The target was a bacterial UPF0033 domain-containing protein.

Target sequence: MVWNSDSHYSNTSSGNNATGHDLECDLRGLRCPMNWVRAKVWLETLPAGSVVRLRLDDARGARELPRAAEAEGYAVLDVVHDAKANEWQILLEK

Starting nanobody, numbered sequentially along its chain: QVQLVESGGGLAQAGGSLRLSCAASGRTLDRYIMAWFRQPPGKEREFVAAGVWSRDLTYYADSVKGRFTISRDNAKNTVYLQMNSLKPEDTAVYYCAADDLPRQRPRNGIEYWGQGTQVTVSS

A model of the two together, with the target as the first chain:
């Protein structure tokens, strides 16, 4: 799945292999390590090769979660700070 | 909806053990991440342990690794926290929490919490 400009999930113009709900996990309101625990449980329900987006509002989580994901074999494709929404978004491939 | 009730707290001496229970009603625990948090006196609530109900996925705070064990009893719809080698620093109100993964909601954090049970560890 490829992103362009401002479209993120349900509004993407391309993404048709995936639904917005199934491929995004909302981790806002959680601090480390619960943000990673929720993400990991959800990722384990998905097929290999899934490209997914994690939404965080915890700066420590935004720094640590990509490392935890890489240590477990996920590819970190991007980390974006969306200042308007006051959140970080992490793109992973399982 | 799920309702959570903790029990098993009390007074322990340093080096002692306690076992906390979190009984759930209203729904089975199959789809929740179950977690224990604690709030020490004058401090913010902090993570202790988590487990995935259907799998052997567990996480522990560094301060409790090797001393605390989270476990489950499906027949009783109950989660446990076995606390060994207790330290005065473990003194806190302990909370059970359930994270309803299939019904994720933006900015909600963890929706379901018990009332808490006091654990006091004397030196």
């Amino acid at each position: 799945m490829v992103w362009n400009s401002d479209s993120h999930y349900s509004n993407t113009s391309s993404g048709n292999n995936a639904t917005g709900h199934d491929l995004e996990c909302d981790l806002r309101g959680l601090r480390c390590p619960m943000n990673w625990v929720r993400a990991k449980v959800w990722l384990e329900t998905l097929p290999a090769g899934s490209v997914v987006r994690l939404r965080l509002d915890d700066a420590r989580g935004a720094r640590e979660l990509p490392r935890a994901a890489e240590a477990e074999g996920y590819a970190v494709l991007d980390v974006v700070h969306d200042a308007k929404a006051n959140e970080w978004q992490i793109l992973l491939e399982k | 909806q799920v309702q959570l009730v903790e029990s098993g707290g009390g007074l322990a001496q340093a080096g002692g053990s306690l076992r906390l229970s979190c009984a759930a009603s209203g729904r089975t625990l199959d789809r929740y991440i179950m977690a224990w948090f604690r709030q020490p006196p004058g401090k913010e609530r902090e993570f202790v342990a988590a487990g995935v109900w259907s799998r052997d996925l567990t996480y522990y705070a560094d301060s409790v690794k090797g001393r605390f064990t989270i476990s489950r009893d499906n027949a009783k719809n109950t989660v446990y926290l076995q606390m060994n080698s207790l330290k005065p620093e473990d003194t806190a109100v302990y909370y059970c929490a359930a994270d309803d993964l299939p019904r994720q909601r933006p900015r909600n954090g963890i929706e379901y919490w018990g009332q808490g049970t006091q654990v006091t560890v004397s030196s």

Every structure and every effect on binding described here was computed, not measured.

## Mutant 1

As a result of Leu101→Lys and Ile110→Leu, both in CDR3, much of the predicted affinity was lost. In the starting design, Leu101 lay against the target's Arg38, Val41 and Trp42, and Ile110 against its Leu30. The mutant could not be placed reliably on the target, so its contacts were unknown. Lysine may have been a poor fit because it brought a positive charge to a partly hydrophobic patch that already held an arginine. The starting sequence remained the working design.

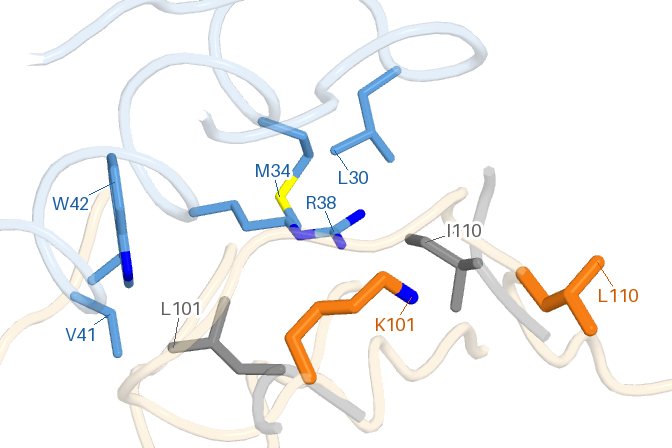
Leu101→Lys and Ile110→Leu near target Leu30, Met34, Arg38, Val41 and Trp42, with old side chains in gray, new ones in orange and target residues in blue. The close-ups each come from a single predicted structure, whose polar contacts are dashed; a bond that most other predictions lack is treated as absent in the text.

## Mutant 2

With Leu101→Asp and Gly109→Lys in CDR3, the modelled complex held together less tightly than that of the working design. The backbone of Gly109 had formed a hydrogen bond with target Arg38, which Leu101 also touched. No dependable binding mode emerged for the mutant. Both charges had now fared badly at position 101, suggesting a preference for a nonpolar side chain, although each came with a second substitution.

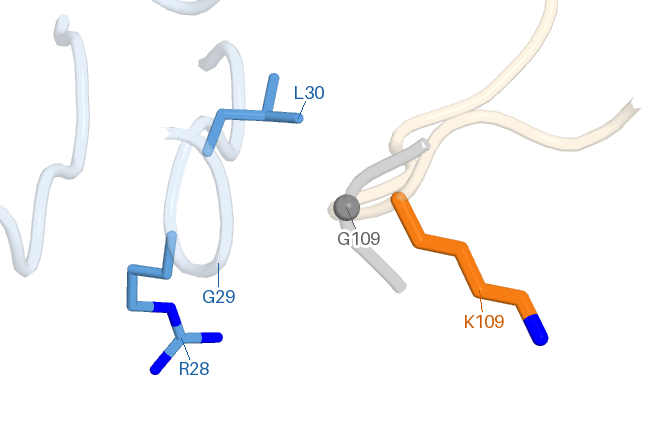
Gly109→Lys beside target Arg28, Gly29 and Leu30.

## Mutant 3

Ile33→Thr in CDR1 with Asp99→Trp in CDR3: predicted binding deteriorated sharply. Ile33 had rested on the target's helical residues Val37, Arg38 and Val41, while Asp99 formed a salt bridge with that same arginine. Threonine offers less hydrophobic surface, and tryptophan is bulky and uncharged. Either could have loosened the hold on the helix, but the mutant's placement was too uncertain to tell.

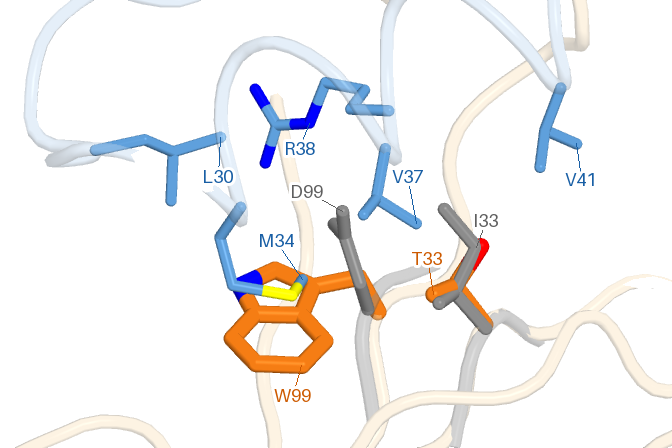
Ile33→Thr and Asp99→Trp, laid onto the earlier design's pose, with target Leu30, Met34, Val37, Arg38 and Val41.

## Mutant 4

The mutant carrying Asp99→Glu and Arg107→Ser in CDR3 was predicted to bind the target far worse. Arg107 had made a backbone hydrogen bond to target Asp26, but also sat near the like charge of target Arg28. Removing that repulsion while keeping an acid at position 99 might have looked harmless, yet no reliable complex was obtained, leaving no new contacts to explain the loss.

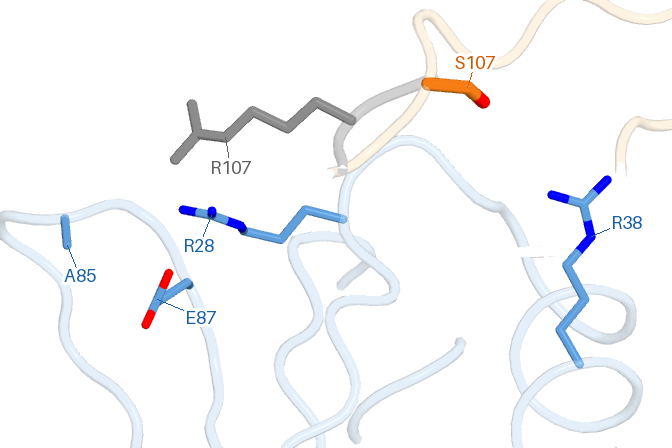
Arg107→Ser with target Arg28, Arg38, Ala85 and Glu87.

## Mutant 5

Through Thr28→Ser in CDR1 and Leu57→Tyr in CDR2, the nanobody gained predicted affinity. Leu57 had only grazed the target's Lys40 and Glu44, whereas tyrosine packed against both and hydrogen-bonded to the glutamate. An aromatic ring tipped with a hydroxyl suits such residues, which have hydrocarbon stems and polar ends. Binder position 28 made no lasting contact before or after, so tyrosine was the likelier contributor, though it was not tested alone. Both substitutions entered the working design.

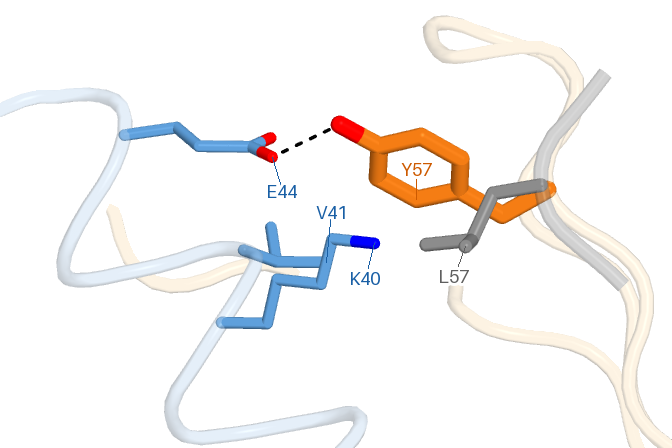
Leu57→Tyr beside target Lys40, Val41 and Glu44.

## Mutant 6

The complex with Arg55→Ala in CDR2 and Pro106→Thr in CDR3 was computed to be tighter than that of the working design. Pro106 had leaned on target Cys25. Threonine instead hydrogen-bonded to the target backbone at Asp26 and Arg28 and nestled against its Leu30 and Arg38. Unlike proline, threonine has both a hydroxyl and a backbone NH to offer an exposed loop.

Ala55 gave up a salt bridge to target Glu44 and only brushed that residue and Val41. The binder's Tyr57 also left the glutamate and met target Val37, while its Tyr59 gained target Pro33 and Trp36. The new contacts apparently outweighed those lost, and both substitutions were carried forward.

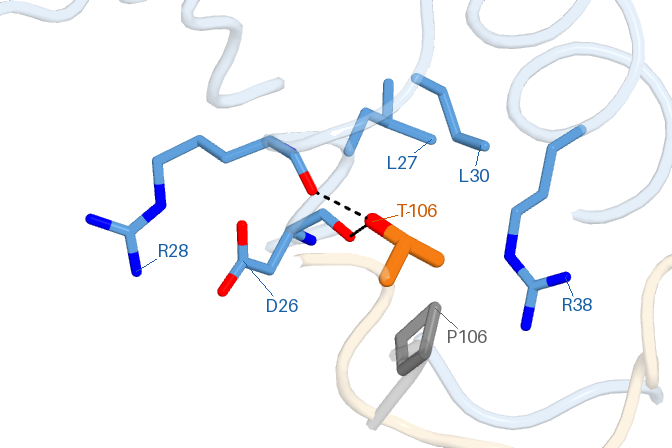
Pro106→Thr, with the old binder laid onto the new pose, near target Asp26, Leu27, Arg28, Leu30 and Arg38.

## Mutant 7

Leu29→Val in CDR1 with Arg105→Asp in CDR3: predicted binding improved over the working design. Neither position touched the target consistently, before or after, so direct contacts did not explain the gain. Elsewhere, the binder's Ala50 settled against target Val37, its Ala55 against target Val41, and its Tyr57 hydrogen-bonded to target Trp36. An indirect effect on loop shape or overall charge was possible. Both substitutions were kept.

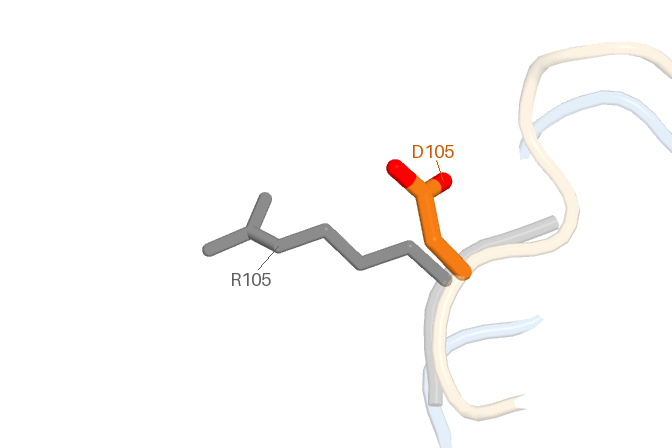
Arg105→Asp, with no target residue close enough to be drawn.

## Mutant 8

The mutant with Tyr59→Val in CDR2 and Ile110→Leu in CDR3 bound the target worse in the model and was dropped. Tyr59 had covered the target's Pro33, Trp36 and Val37, but valine scarcely reached the last of these. Binder Tyr57 lost hydrogen bonds to target Trp36 and Glu72, and binder Ala50 lost target Val37. Position 110 touched target Met34 with either side chain, which pointed to the missing ring as the likelier cause.

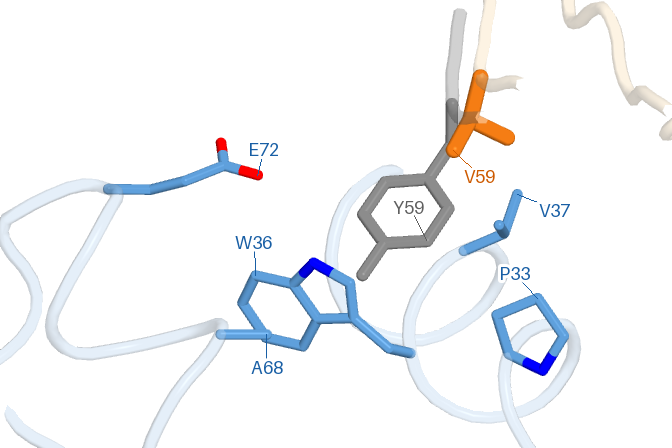
Tyr59→Val with target Pro33, Trp36, Val37, Ala68 and Glu72.

## Mutant 9

As a result of Tyr57→His in CDR2 and Asp100→Thr in CDR3, predicted affinity fell. Tyr57 had hydrogen-bonded to the target's Trp36 and Glu72 and lain against its Val37, Lys40 and Glu72. Histidine kept only the lysine among these and bonded to target Glu44 instead, perhaps because the smaller ring could not span the same site. Binder Ala50, Ala55 and Tyr59 also lost contacts, although Tyr59 picked up target Lys40. Position 100 retained its backbone hydrogen bond to target Arg38. The pair was discarded.

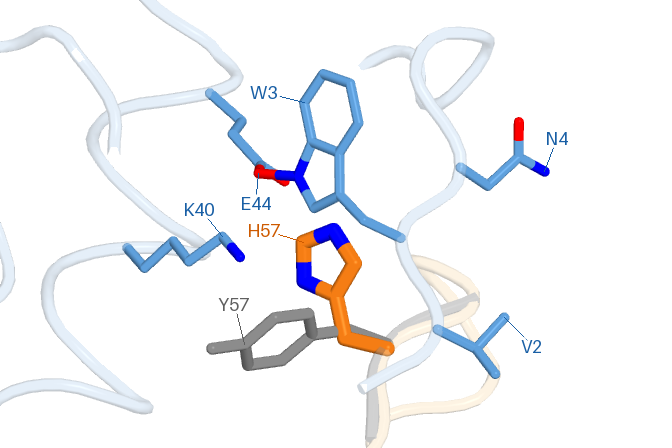
Tyr57→His, with the old binder laid onto the new pose, near target Val2, Trp3, Asn4, Lys40 and Glu44.

## Mutant 10

With Ala35→Gly in CDR1 and Asp100→Thr in CDR3, the predicted complex was less tight, and the working design stood. Ala35 had touched target Met34, a contact that glycine, lacking the methyl group, did not keep. Thr100 again preserved the backbone bond to target Arg38. The lost packing may have mattered, but so may the removal of a negative charge near that arginine, which this mutant shared with the previous one.

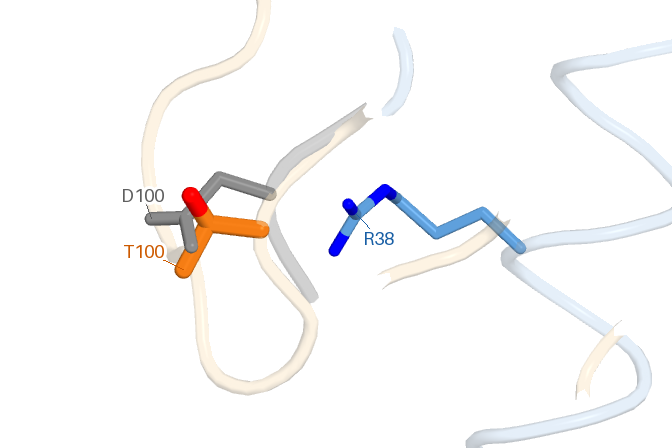
Asp100→Thr beside target Arg38.

## Mutant 11

Arg31→Ser in CDR1 with Pro102→Ser in CDR3: computed binding held roughly steady. Binder position 31 had no persistent contact in either form, and Pro102 had only a glancing one with target Arg38, which serine lost. Little was at stake at the interface, and the substitutions were not adopted.

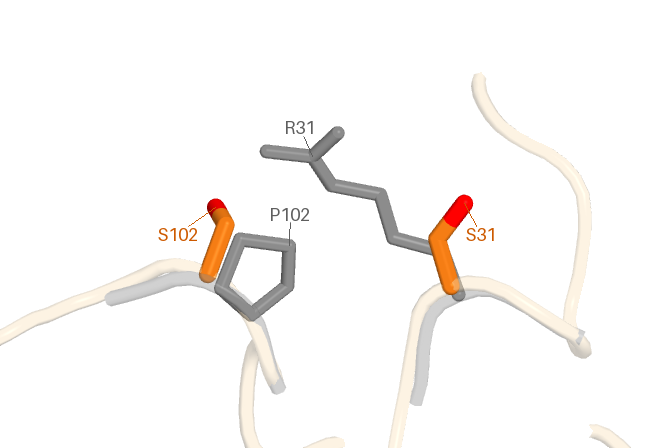
Pro102→Ser and Arg31→Ser, with no target residue near enough to show.

## Mutant 12

The mutant with Pro102→Ala and Gln104→Glu in CDR3 was predicted to bind about as well as the working design, which was retained. Alanine gave up the faint contact with target Arg38, and neither residue at position 104 engaged the target steadily. Two replacements of Pro102 had now been tolerated, suggesting that the loop did not depend on its rigidity.

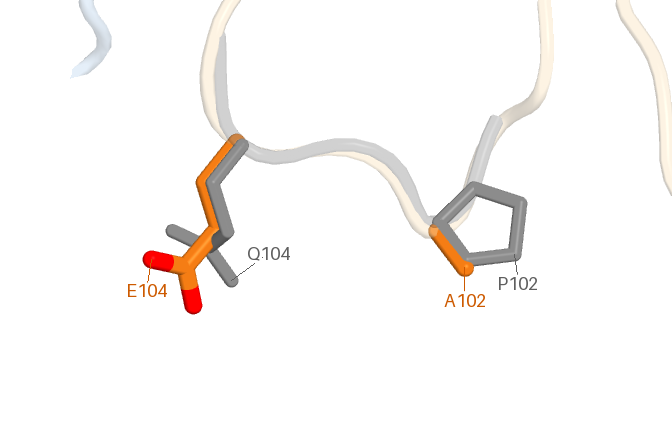
Gln104→Glu and Pro102→Ala, with no target residue within drawing range.

## Mutant 13

Val52→Met in CDR2 and Arg107→Glu in CDR3 brought a large loss of predicted affinity and were rejected. Arg107 had lain along target Arg28, their backbones joined by a hydrogen bond. Glutamate might have been expected to attract that arginine, but it made no stable contact at all. Packing and backbone geometry may therefore have counted for more than charge.

Met52 touched target Val41 as valine had, though its extra bulk could also have contributed. The binder's Ala35, Ala50 and Ala55 all lost their packing. New contacts, including a salt bridge from framework Glu44 to target Arg31, did not compensate.

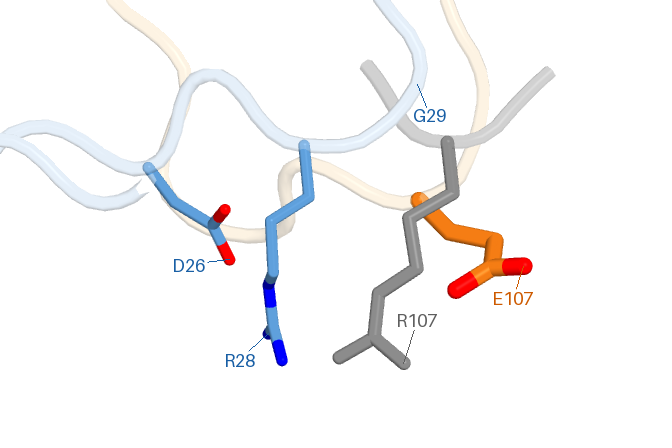
Arg107→Glu near target Asp26, Arg28 and Gly29.

## Mutant 14

The modelled complex with Arg107→Asp and Ile110→Phe in CDR3 was far less tight than that of the working design. Aspartate, like glutamate, failed to hold target Arg28. Phe110 still met target Met34, but the nanobody shifted: its Ile33 and Ala35 came away from that methionine, and Ile33 also left target Val37. The lost loop contact, the larger ring or both could have displaced it. Neither substitution was kept.

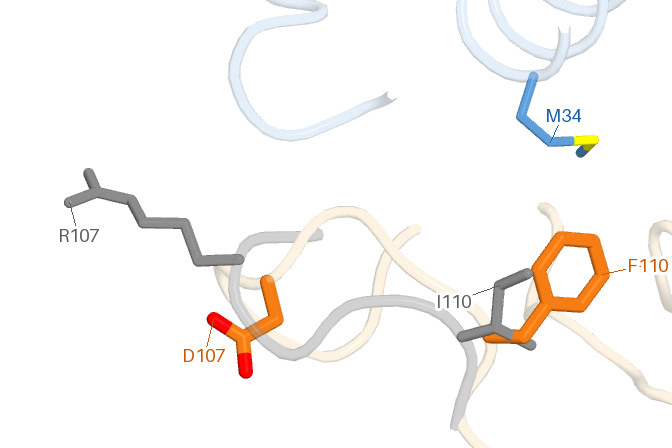
Arg107→Asp and Ile110→Phe, with the old binder laid onto the new pose, near target Met34.

## Mutant 15

Ile33→Pro in CDR1 with Arg107→Ile in CDR3: predicted binding deteriorated greatly, leaving the working design unchanged. Ile33 had been seated on the target's Met34, Val37 and Arg38, and Arg107 on its Arg28. The mutant had no well-defined position on the target. Proline restricts the backbone and removes an NH, so it may have distorted a central part of the binding surface, but its effect could not be separated from that of losing Arg107.

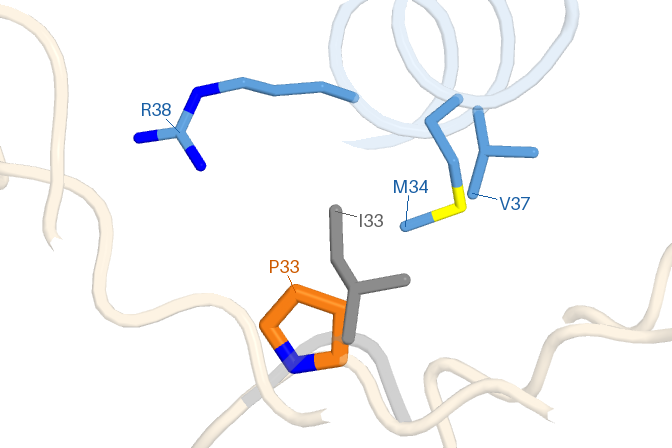
Ile33→Pro, laid onto the earlier design's pose, with target Met34, Val37 and Arg38.

## Mutant 16

The Ile33→Asp and Arg107→Thr mutant was computed to bind far worse and was set aside. Again, no trustworthy arrangement emerged. Aspartate could in principle have paired with target Arg38, but burying a charge against the target's Met34 and Val37 was probably costly. Threonine, meanwhile, lacked the long side chain that had rested on target Arg28.

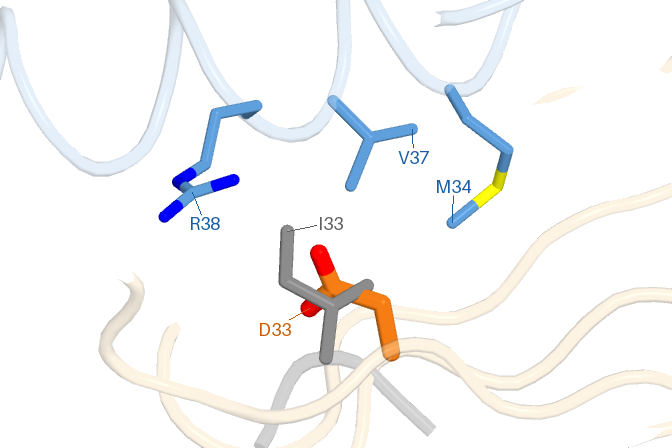
Ile33→Asp beside target Met34, Val37 and Arg38.

## Mutant 17

As a result of Tyr59→Thr in CDR2 and Leu101→Phe in CDR3, predicted affinity dropped steeply. Phe101 reached the target's Cys25, Arg38, Val41 and Trp42, but lacked the backbone hydrogen bond that Leu101 had made to the arginine. Thr59 barely met target Val37 and left its Pro33 and Trp36, while binder Ile33 traded target Met34 for Val41, and binder Ala50 and Ala55 lost their packing. Broader contact at one position did not ensure a better interface, and the pair was not retained.

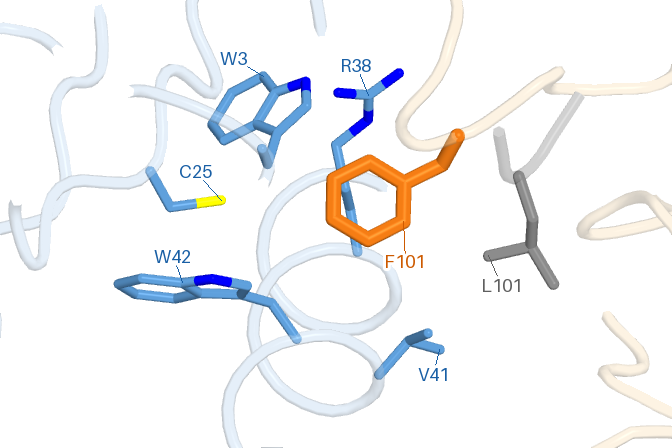
Leu101→Phe among target Trp3, Cys25, Arg38, Val41 and Trp42.

## Mutant 18

With Tyr59→Lys in CDR2 and Asp99→Glu in CDR3, the complex was predicted to be less tight than that of the working design. Glu99 preserved the salt bridge to target Arg38 and added packing there and on target Leu30, and framework Glu44 paired with target Arg31. However, Lys59 touched only target Val37, binder Tyr57 lost its hydrogen bonds, and binder Ile33 left target Met34. As with valine and threonine at position 59, the absent aromatic ring was a plausible cause. These substitutions were also dropped.

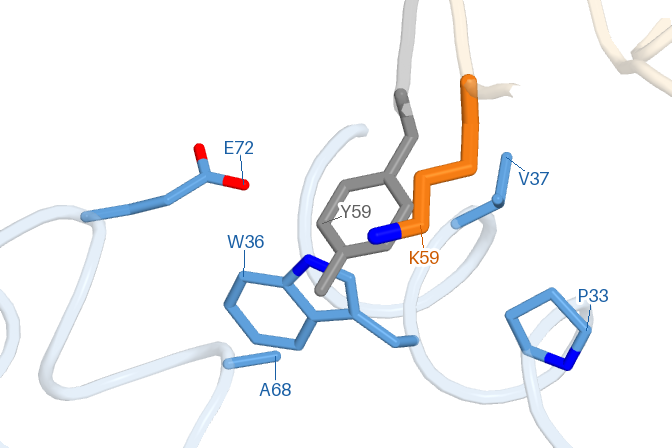
Tyr59→Lys with target Pro33, Trp36, Val37, Ala68 and Glu72.

## The final design

The best design was mutant 7, which carried Thr28→Ser, Leu29→Val, Arg55→Ala, Leu57→Tyr, Arg105→Asp and Pro106→Thr. It was predicted to bind far better than the starting nanobody, and its interface was modelled with confidence.

Final sequence: QVQLVESGGGLAQAGGSLRLSCAASGRSVDRYIMAWFRQPPGKEREFVAAGVWSADYTYYADSVKGRFTISRDNAKNTVYLQMNSLKPEDTAVYYCAADDLPRQDTRNGIEYWGQGTQVTVSS

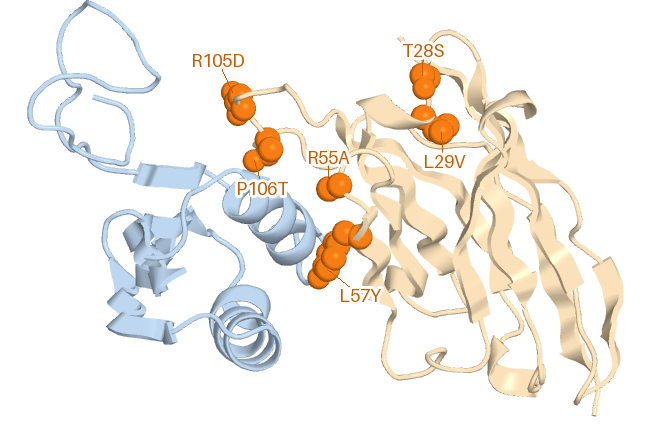
The whole final complex, with the target in pale blue, the binder in pale orange and side chains that differ from the start as orange spheres.

## What the target wanted

The predictions favored nonpolar cover for the target's Pro33, Met34, Val37 and Val41, supplied by the binder's Ile33, Ala35, Ala50, Val52, Ala55, Leu101 and Ile110 and its framework Phe37 and Phe47. They also favored tyrosines at binder positions 57 and 59, the first hydrogen-bonding to target Trp36 and Glu72, the second spanning target Pro33, Trp36 and Val37.

Target Arg38 was the focus of CDR3, held by a salt bridge from Asp99 and by backbone hydrogen bonds from positions 100, 101 and 103. The target loop around Asp26 and Arg28 was best matched by a small hydrogen-bonding residue at binder position 106 and by arginine at 107, despite the like charge.

The predictions disfavored charged residues at binder positions 33 and 101, threonine or proline at 33, smaller or nonaromatic side chains at 57 and 59, and every tested replacement of Asp99, Asp100 or Arg107. Added bulk at 52, 101 or 110 also accompanied losses, whereas 31, 102 and 104 tolerated change. Because the substitutions came in pairs, each single-position preference remained an inference.